# A nanobody against an ArsR-type helix-turn-helix protein

The starting design was a nanobody that lay across a short helix and its adjoining loop in the target, an HTH arsR-type domain-containing protein from Alphaproteobacteria. Every binding outcome described here is a prediction drawn from modelled complexes, not a measurement.

Target sequence: MTEPTAARVFQALADSTRRDMVERLTDHALSVSALAAPYDMSLTAVGQHLAILEAAELVVTQKTGRVRTCALTRSGFDILEGWLKARRSRWEQHLDRLGEILDDDHTF

Starting nanobody: QVQLVESGGALVQPGGSLRLSCAASGFTADEYVLRWYRQAPGKEREWVAGMDTDGTYTSYEDSVKGRFTISRDDARNTVYLQMNSLKPEDTAVYYCNVASDKRYWGQGTQVTVSS

Computed backbone of the complex, before any changes:
């Protein structure tokens, strides 16, 4: 299975409903129908949101008998964290290099 | 054809109790996610309570937790909202909503909490 790109993770989390689904799943796994309870949408529409979250590896669904459950997975969060950390580290490295140049220029 | 009819809305004093009913026809309650919404004058409709398809998971908006209880009677194909310790802030039209592949709404029932 191909790992999702950071773009897919960002797109998955751009929607406020999907962010709320993720927030609620941080407490514990839920059945799809339990997850759907507070949203003004059909179970089909909830399933479409879950497919987007699953493709971003933020959520996994699992069917046991007639019940489909969903829970968070860390892979999508790891991708997002890695993307942010890499950009911040490069930016901080550039600030450190600028600081070294400026300190040399301040030699009295 | 799925139809939902709410009843039980009334004028009550603060601290009072009401039970709202949502009579359903054209479906069985255990196939649908069941919900209650409310809309106060000048406000957007807000979710109040929900129940999953098999009736084992219930959830509530924070301001009603511990005061309101969603339940169902499968034999009568009816959804209930028991409302206790009512406050003036609970004044609204209450709507029943059910969902599976499609969503259905009732017409609403008025609850007014006033002295």
């Amino acid at each position: 299975m191909t790992e999702p790109t950071a773009a897919r993770v960002f797109q998955a989390l751009a929607d406020s409903t999907r962010r709320d689904m993720v927030e609620r799943l941080t407490d514990h796994a839920l059945s799809v129908s339990a997850l759907a309870a507070p949203y003004d949408m059909s179970l089909t529409a909830v399933g479409q949101h879950l497919a987007i979250l699953e493709a971003a590896e933020l959520v996994v669904t699992q069917k046991t008998g007639r019940v489909r459950t969903c829970a968070l997975t860390r892979s999508g969060f790891d991708i997002l964290e890695g993307w942010l950390k890499a950009r911040r580290s490069r930016w901080e490295q550039h600030l450190d290099r600028l600081g070294e140049i400026l300190d040399d220029d301040h030699t009295f | 054809q799925v139809q939902l009819v709410e009843s039980g809305g009334a004028l009550v004093q603060p601290g009072g109790s009401l039970r709202l009913s949502c009579a359903a026809s054209g479906f069985t309650a255990d196939e649908y996610v069941l919900r209650w919404y409310r809309q106060a004058p000048g406000k957007e409709r807000e979710w109040v309570a929900g129940m999953d398809t098999d009736g084992t998971y219930t959830s509530y908006e924070d301001s009603v937790k511990g005061r309101f209880t969603i339940s169902r009677d499968d034999a009568r194909n009816t959804v209930y909202l028991q409302m206790n310790s009512l406050k003036p802030e609970d004044t609204a039209v209450y709507y029943c909503n059910v969902a599976s592949d499609k969503r259905y709404w009732g017409q609403g029932t008025q609850v007014t909490v006033s002295s």

Residues are numbered sequentially along each chain, not by an antibody scheme.

In CDR1, the binder's Val33 rested against the target's Ser33, Ala36, Ala37 and Leu43, while its Arg35 hydrogen-bonded to the target backbone at Ala36, Ala37, Tyr39 and Met41. In CDR2, Asp52, Thr53 and Tyr57 together covered the target's Leu30, Ser33 and Ala34. From CDR3, Ser100 and Asp101 hydrogen-bonded to the target's Leu43 and Thr44, respectively, and Arg103 formed a salt bridge with its Asp40. The framework took part too, with Trp47 against the target's Ala37 and Pro38, and Tyr37 and Trp105 beside its Asp40.

## Trial 1: Asp52 to Ala

Changing Asp52 to Ala in CDR2 raised predicted affinity. Both side chains lay against the target's Ser33 and Ala34, so the gain may have come from removing a carboxylate that had no charged partner there. The binder's Glu31 also gained a hydrogen bond to the backbone of the target's Arg68, and Tyr57 gained one to the target's Arg24. This variant became the running best.

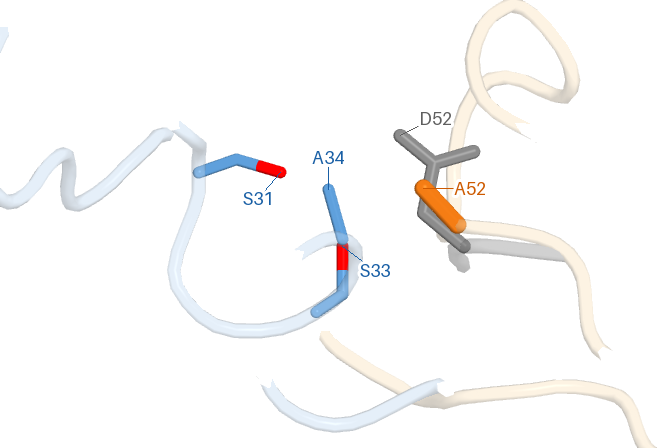
Asp52 to Ala beside the target's Ser31, Ser33 and Ala34, with the old side chain in gray, the new one in orange and target residues in blue. Throughout, dashed lines are the polar contacts of just the one model drawn; the text counts only contacts that most of the models share.

## Trial 2: Tyr32 to Arg and Gly50 to Ser

With Tyr32 changed to Arg in CDR1 and Gly50 to Ser in CDR2, the modelled interaction was weaker. Arg32, like the tyrosine, only grazed the target. Ser50 hydrogen-bonded to the backbone of the target's Ala37, but the binder's Arg35 and Trp47 lost their bonds to that residue. The serine may have displaced better partners, although the changes were not separated. Neither was kept.

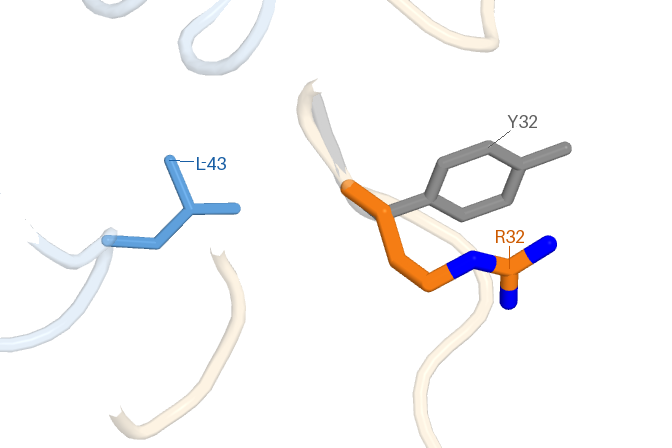
Tyr32 to Arg, shown with the target's Leu43.

## Trial 3: Thr53 to Asp

The change of Thr53 to Asp in CDR2 was predicted to improve binding. Aspartate preserved the threonine's hydrogen bonds to the target's Ser33 and added close contact with it. A short carboxylate is a good acceptor for a serine hydroxyl, which may explain the advantage. Asp53 joined Ala52 in the running best.

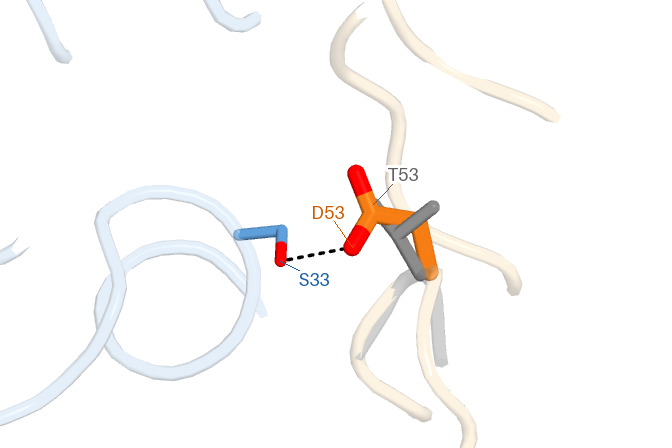
Thr53 to Asp next to the target's Ser33.

## Trial 4: Gly50 to Tyr

Computed binding went down when Gly50 was changed to Tyr. Glycine had hardly reached the target's Ala37, whereas the ring pressed against both Ala37 and Pro38. The binder's Trp47, however, lost its contacts with those same residues, including its hydrogen bond. The apparent gap at position 50 was probably room that the tryptophan needed, and the glycine stayed.

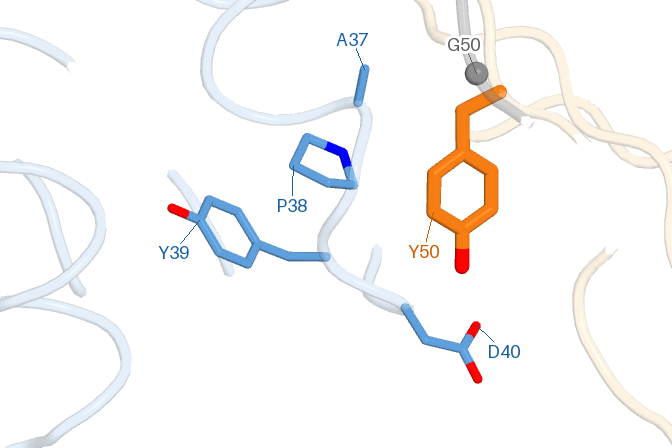
Gly50 to Tyr near the target's Ala37, Pro38, Tyr39 and Asp40.

## Trial 5: Arg35 to Ile

Replacing Arg35 with Ile in CDR1 made predicted affinity far lower. Arginine had bonded to the target backbone at Ala36, Ala37, Tyr39 and Met41, while isoleucine made no lasting contact. The end of a helix exposes carbonyl oxygens that welcome a positive hydrogen-bond donor, and a hydrocarbon cannot serve them. The binder's Trp47 also lost hold of the target's Ala37. The change was discarded.

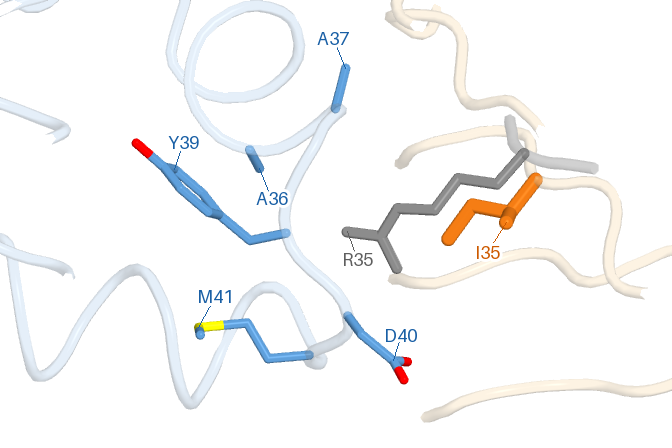
Arg35 to Ile facing the target's Ala36, Ala37, Tyr39, Asp40 and Met41.

## Trial 6: Arg35 to Leu

With Arg35 changed to Leu, the design was predicted to bind far worse. No dependable placement on the target emerged, so the new contacts could not be read. Leucine branches differently from isoleucine but equally lacks side-chain donors, suggesting that the problem lay in chemistry more than shape. Arg35 remained.

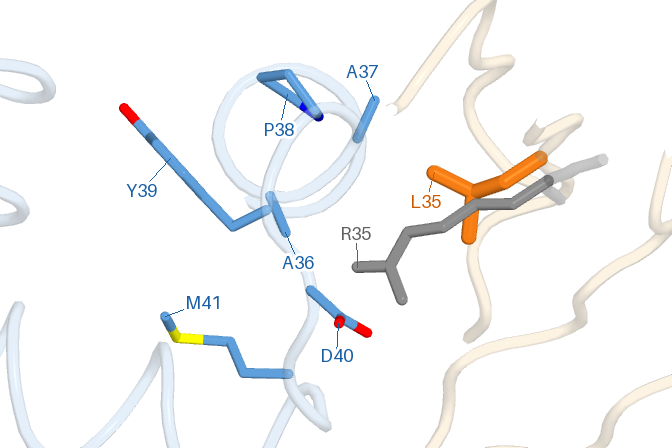
Arg35 to Leu beside the target's stretch from Ala36 to Met41.

## Trial 7: Asp30 to Ser

Changing Asp30 to Ser in CDR1 sharply weakened the modelled interaction. The aspartate had only brushed the target's Arg66, and the variant's binding arrangement was uncertain. Lost charge attraction may have contributed, but so faint a contact does not explain so large a drop. The aspartate was retained.

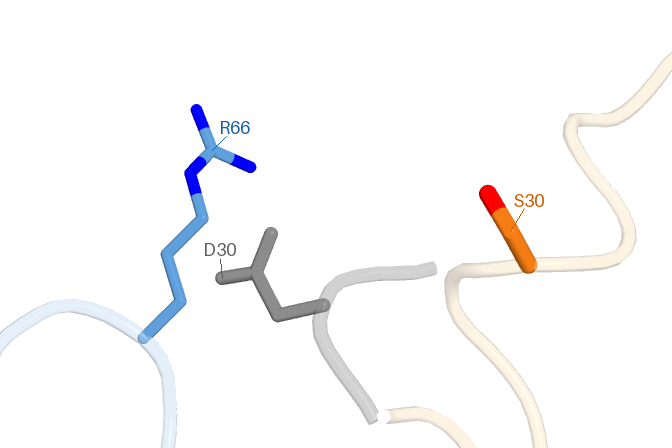
Asp30 to Ser near the target's Arg66, with the variant laid onto the earlier design's pose.

## Trial 8: Tyr57 to Trp and Asp101 to Trp

Tyr57 to Trp in CDR2, combined with Asp101 to Trp in CDR3, sent computed binding far down. Tyr57 had hydrogen-bonded to the target's Arg24 and covered its Leu30, Ala34 and Ala37, while Asp101 by then only skimmed its Ser42 and Thr44. The variant could not be placed reliably. Losing the tyrosine hydroxyl or adding bulk at either site could have been responsible, and both changes were dropped.

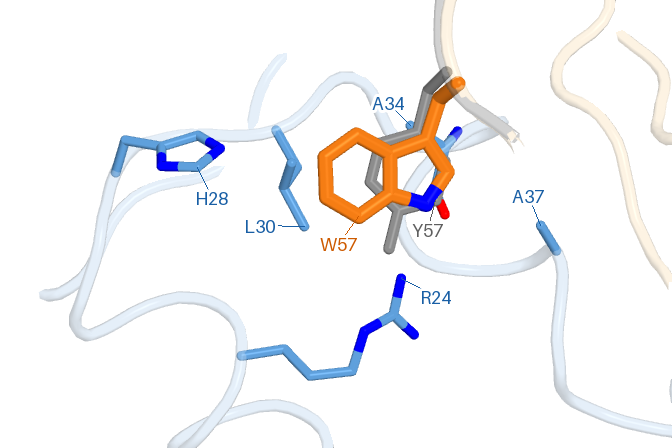
Tyr57 to Trp among the target's Arg24, His28, Leu30, Ala34 and Ala37.

## Trial 9: Tyr32 to Arg and Arg103 to Ala

When Tyr32 was changed to Arg and Arg103 to Ala, predicted affinity was much lower. Arg32 brought a positive charge close to the target's Arg66. In CDR3, Ala103 gave up the salt bridge with the target's Asp40 and the contact with its Met41, and scarcely reached its Ser42. Added repulsion and lost attraction probably both counted, in unknown shares. The running best stood.

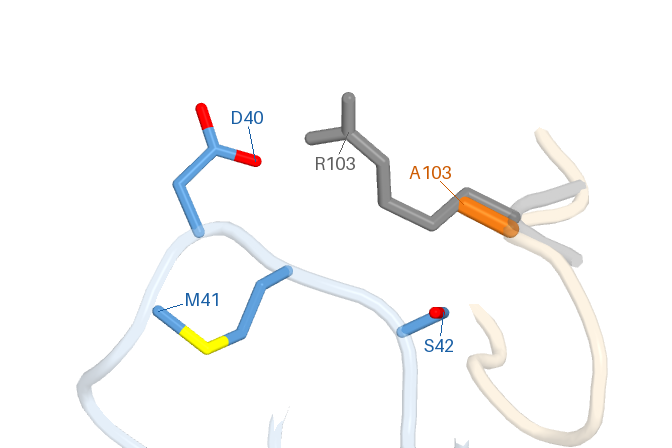
Arg103 to Ala beside the target's Asp40, Met41 and Ser42.

## Trial 10: Val33 to Thr and Arg35 to Met

A variant carrying Val33 to Thr and Arg35 to Met, both in CDR1, was predicted to bind far worse. Its position on the target was unresolved. Threonine put a hydroxyl where valine had touched the target's Ala37, and methionine, though long and flexible, lacks arginine's donors. Losing Arg35 could have been enough, so this says little about threonine. Neither change was adopted.

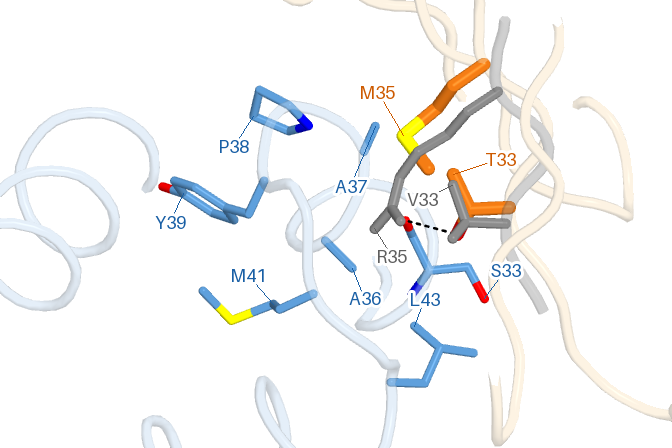
Val33 to Thr and Arg35 to Met, with target residues including Ser33, Ala36, Ala37, Tyr39 and Met41.

## Trial 11: Glu31 to Asp

Shortening Glu31 to Asp in CDR1 weakened the modelled interaction. Glutamate had lain against the target's Arg68 and formed a salt bridge with it, whereas aspartate merely grazed the target's Leu43. The charge was the same, so the missing methylene apparently put the arginine out of reach. Glu31 was kept.

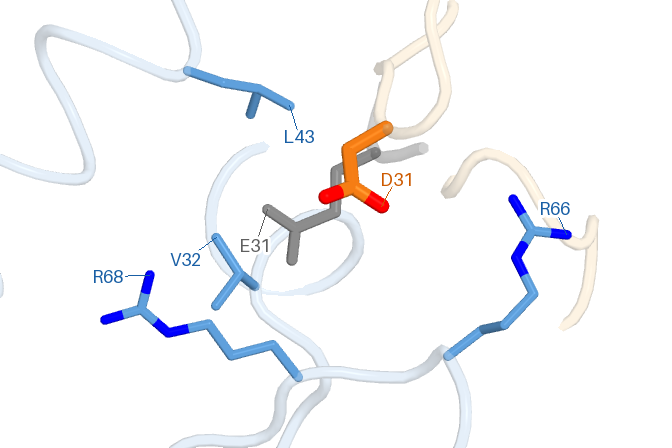
Glu31 to Asp with the target's Val32, Leu43, Arg66 and Arg68.

## Trial 12: Ala52 to Ser

Changing Ala52 to Ser left computed binding about the same. Serine sat against the target's Ser33 and Ala34 as alanine had, and its hydroxyl found no new partner. The site seemed to accept either small, neutral residue. The running best kept alanine.

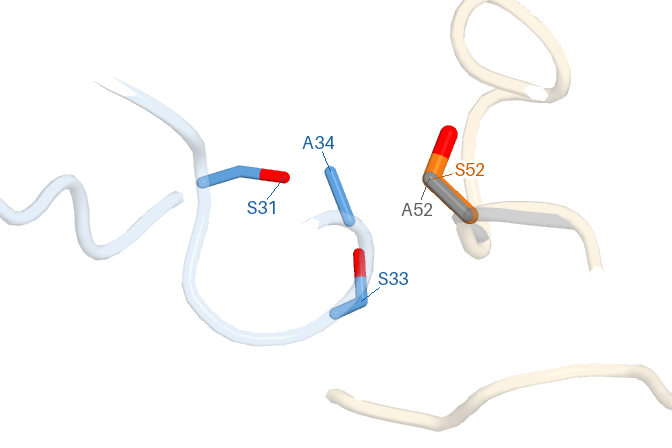
Ala52 to Ser beside the target's Ser31, Ser33 and Ala34.

## Trial 13: Arg35 to Phe

Predicted affinity fell steeply when Arg35 was changed to Phe. The ring made only glancing contact with the target's Ala36, Ala37, Tyr39 and Met41, where arginine had bonded to the backbone, and the binder's Trp47 lost its grip on the target's Ala37. Aromatic bulk was evidently no substitute for hydrogen bonding, and the change was set aside.

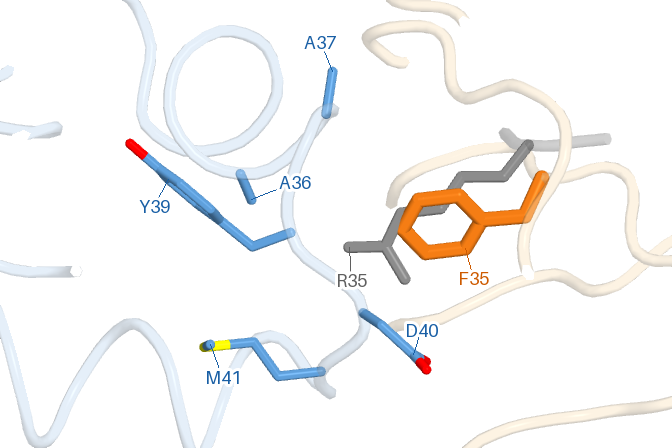
Arg35 to Phe facing the target's Ala36, Ala37, Tyr39, Asp40 and Met41.

## Trial 14: Asp30 to Tyr and Ala52 to Phe

Asp30 to Tyr together with Ala52 to Phe made the modelled interaction far weaker. No trustworthy complex was obtained. Phenylalanine may have been too large to fit against the target's Ser33 and Ala34, but replacing Asp30 alone had already proved costly, so crowding was not established. Neither change went forward.

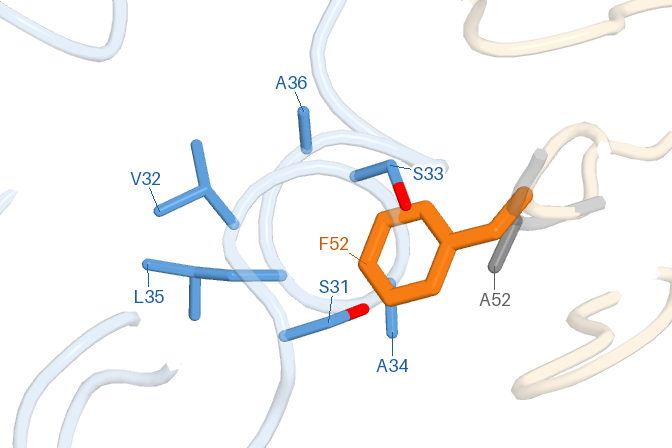
Ala52 to Phe against the target's Ser31 to Ala36, with the variant laid onto the earlier design's pose.

## Trial 15: Val33 to Lys and Ser100 to Pro

With Val33 changed to Lys and Ser100 to Pro, the design was predicted to bind much worse. How it would sit was unclear. Lysine brought a long, charged chain to a nonpolar contact with the target's Ala37. Proline, which lacks an amide hydrogen and restricts the main chain, may have disrupted the backbone bond from position 100 to the target's Leu43. Either could explain the loss, and both were discarded.

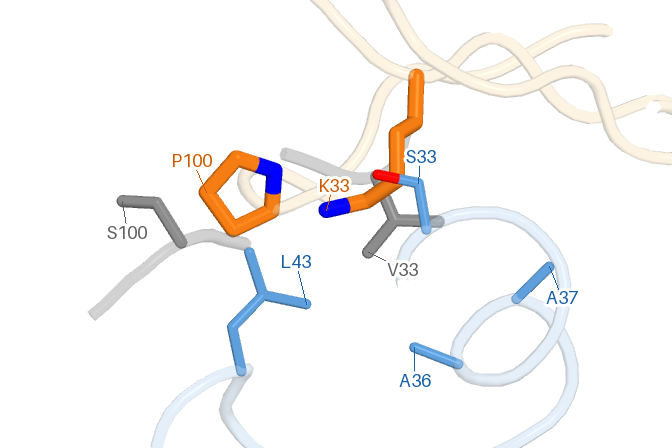
Val33 to Lys and Ser100 to Pro, with the target's Ser33, Ala36, Ala37 and Leu43.

## Trial 16: Asp54 to Glu and Ser100 to Phe

Computed binding went up when Asp54 was changed to Glu in CDR2 and Ser100 to Phe in CDR3. Position 54 had no persistent target contact before or after, and Phe100 preserved the backbone hydrogen bond to the target's Leu43. Elsewhere, the binder's Asp30 settled against the target's Arg66, and Glu31 gained contact with the target's Val67 and a bond to its Arg68 backbone. Meanwhile, Asp53 lost its bonds to the target's Ser33 and was left bonded to its Ser31. A closer fit of CDR1 may explain the gain, but neither change can be credited alone. Both entered the running best.

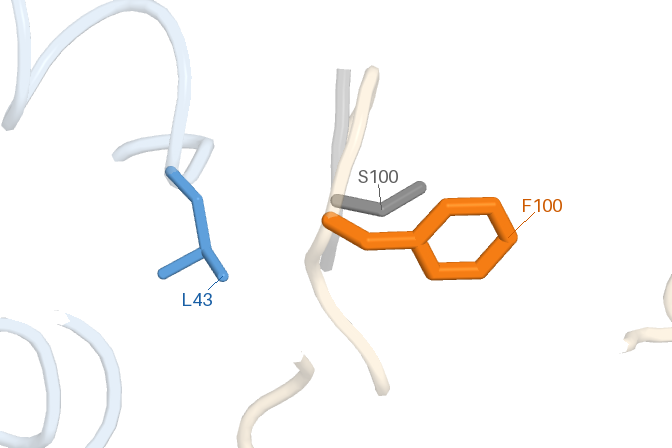
Ser100 to Phe next to the target's Leu43.

## Trial 17: Asp53 to Glu

Lengthening Asp53 to Glu lowered predicted affinity. The hydrogen bond moved from the target's Ser31 to its Ser33, and the binder's Val33 gained contacts, so the contacts alone do not explain the decline. A longer, more flexible side chain may cost more to hold in place. Asp53 stayed.

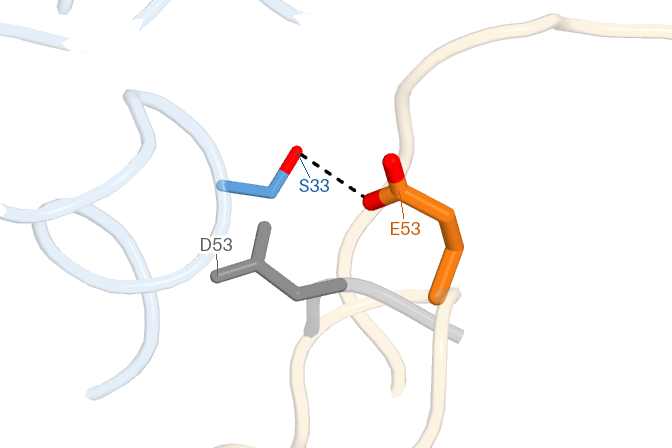
Asp53 to Glu near the target's Ser33, with the old binder laid onto the new pose.

## Trial 18: Thr56 to Ser

After Thr56 was changed to Ser in CDR2, the modelled interaction was essentially unchanged. Neither residue made sustained contact with the target, so the lost methyl group presumably had no role in recognition. The threonine remained.

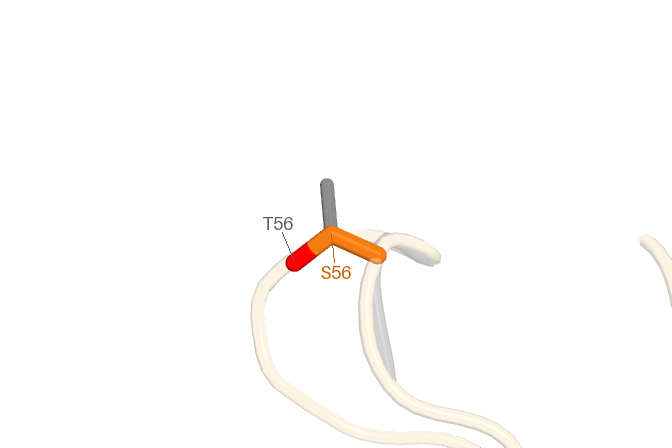
Thr56 to Ser, with no target residue close enough to be drawn.

## Trial 19: Gly50 to Glu

Changing Gly50 to Glu made computed binding far worse. The variant had no reliable placement on the target. A charged side chain probably fitted poorly beside the target's Ala37, where serine and tyrosine had each been accompanied by lost Trp47 contacts. The change was not kept.

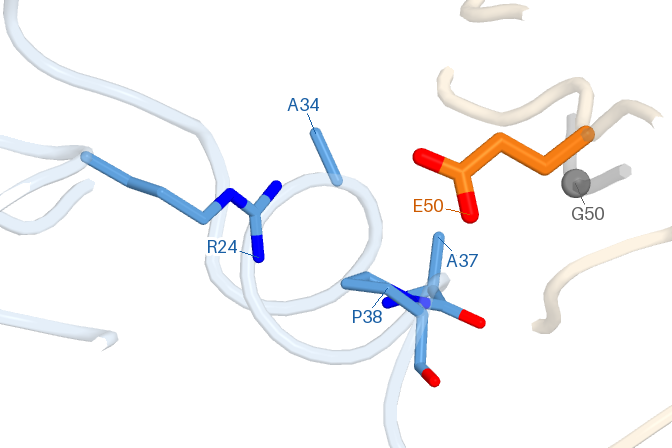
Gly50 to Glu near the target's Arg24, Ala34, Ala37 and Pro38.

## The final design

The best design overall came from trial 16 and carried Asp52 to Ala, Thr53 to Asp, Asp54 to Glu and Ser100 to Phe. It was predicted to bind far better than the starting nanobody, and its interface was modelled with confidence.

Final nanobody: QVQLVESGGALVQPGGSLRLSCAASGFTADEYVLRWYRQAPGKEREWVAGMADEGTYTSYEDSVKGRFTISRDDARNTVYLQMNSLKPEDTAVYYCNVAFDKRYWGQGTQVTVSS

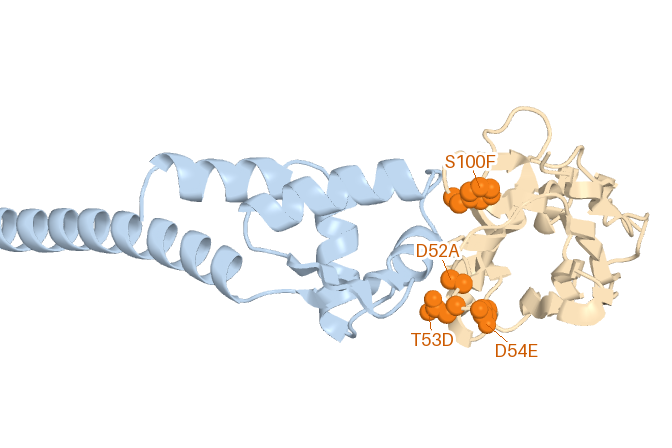
The final complex, with the target in pale blue, the binder in pale orange and the side chains that differ from the start as orange spheres.

## What this target wants from a binder

The predictions favor arginine at binder position 35, donating hydrogen bonds to the target backbone at Ala36, Ala37, Tyr39 and Met41. Beside it, they favor glycine at 50, apparently leaving Trp47 room to meet the target's Ala37 and Pro38.

They also favor matched charges around this centre. In the final model, the binder's Asp30 paired with the target's Arg66, the longer Glu31 reached its Arg68, and Arg103 and framework Arg45 formed salt bridges with its Asp40. Near the target's Ser31, Ser33 and Ala34, the preference was for a small, neutral residue at binder position 52 and aspartate at 53.

The binder's Val33 and Tyr57 supplied nonpolar contact, the tyrosine also bonding to the target's Arg24, and the backbone of Phe100 bonded to the target's Leu43. These positions were changed only in pairs, so their side-chain needs are less certain.

The predictions count against hydrophobic replacements for the binder's Arg35, added side chains at 50, loss of the acid at 30, a shorter acid at 31 and a longer one at 53. With less certainty, they also discourage positive charge at 32 or 33, bulk at 52, proline at 100 and removal of Arg103.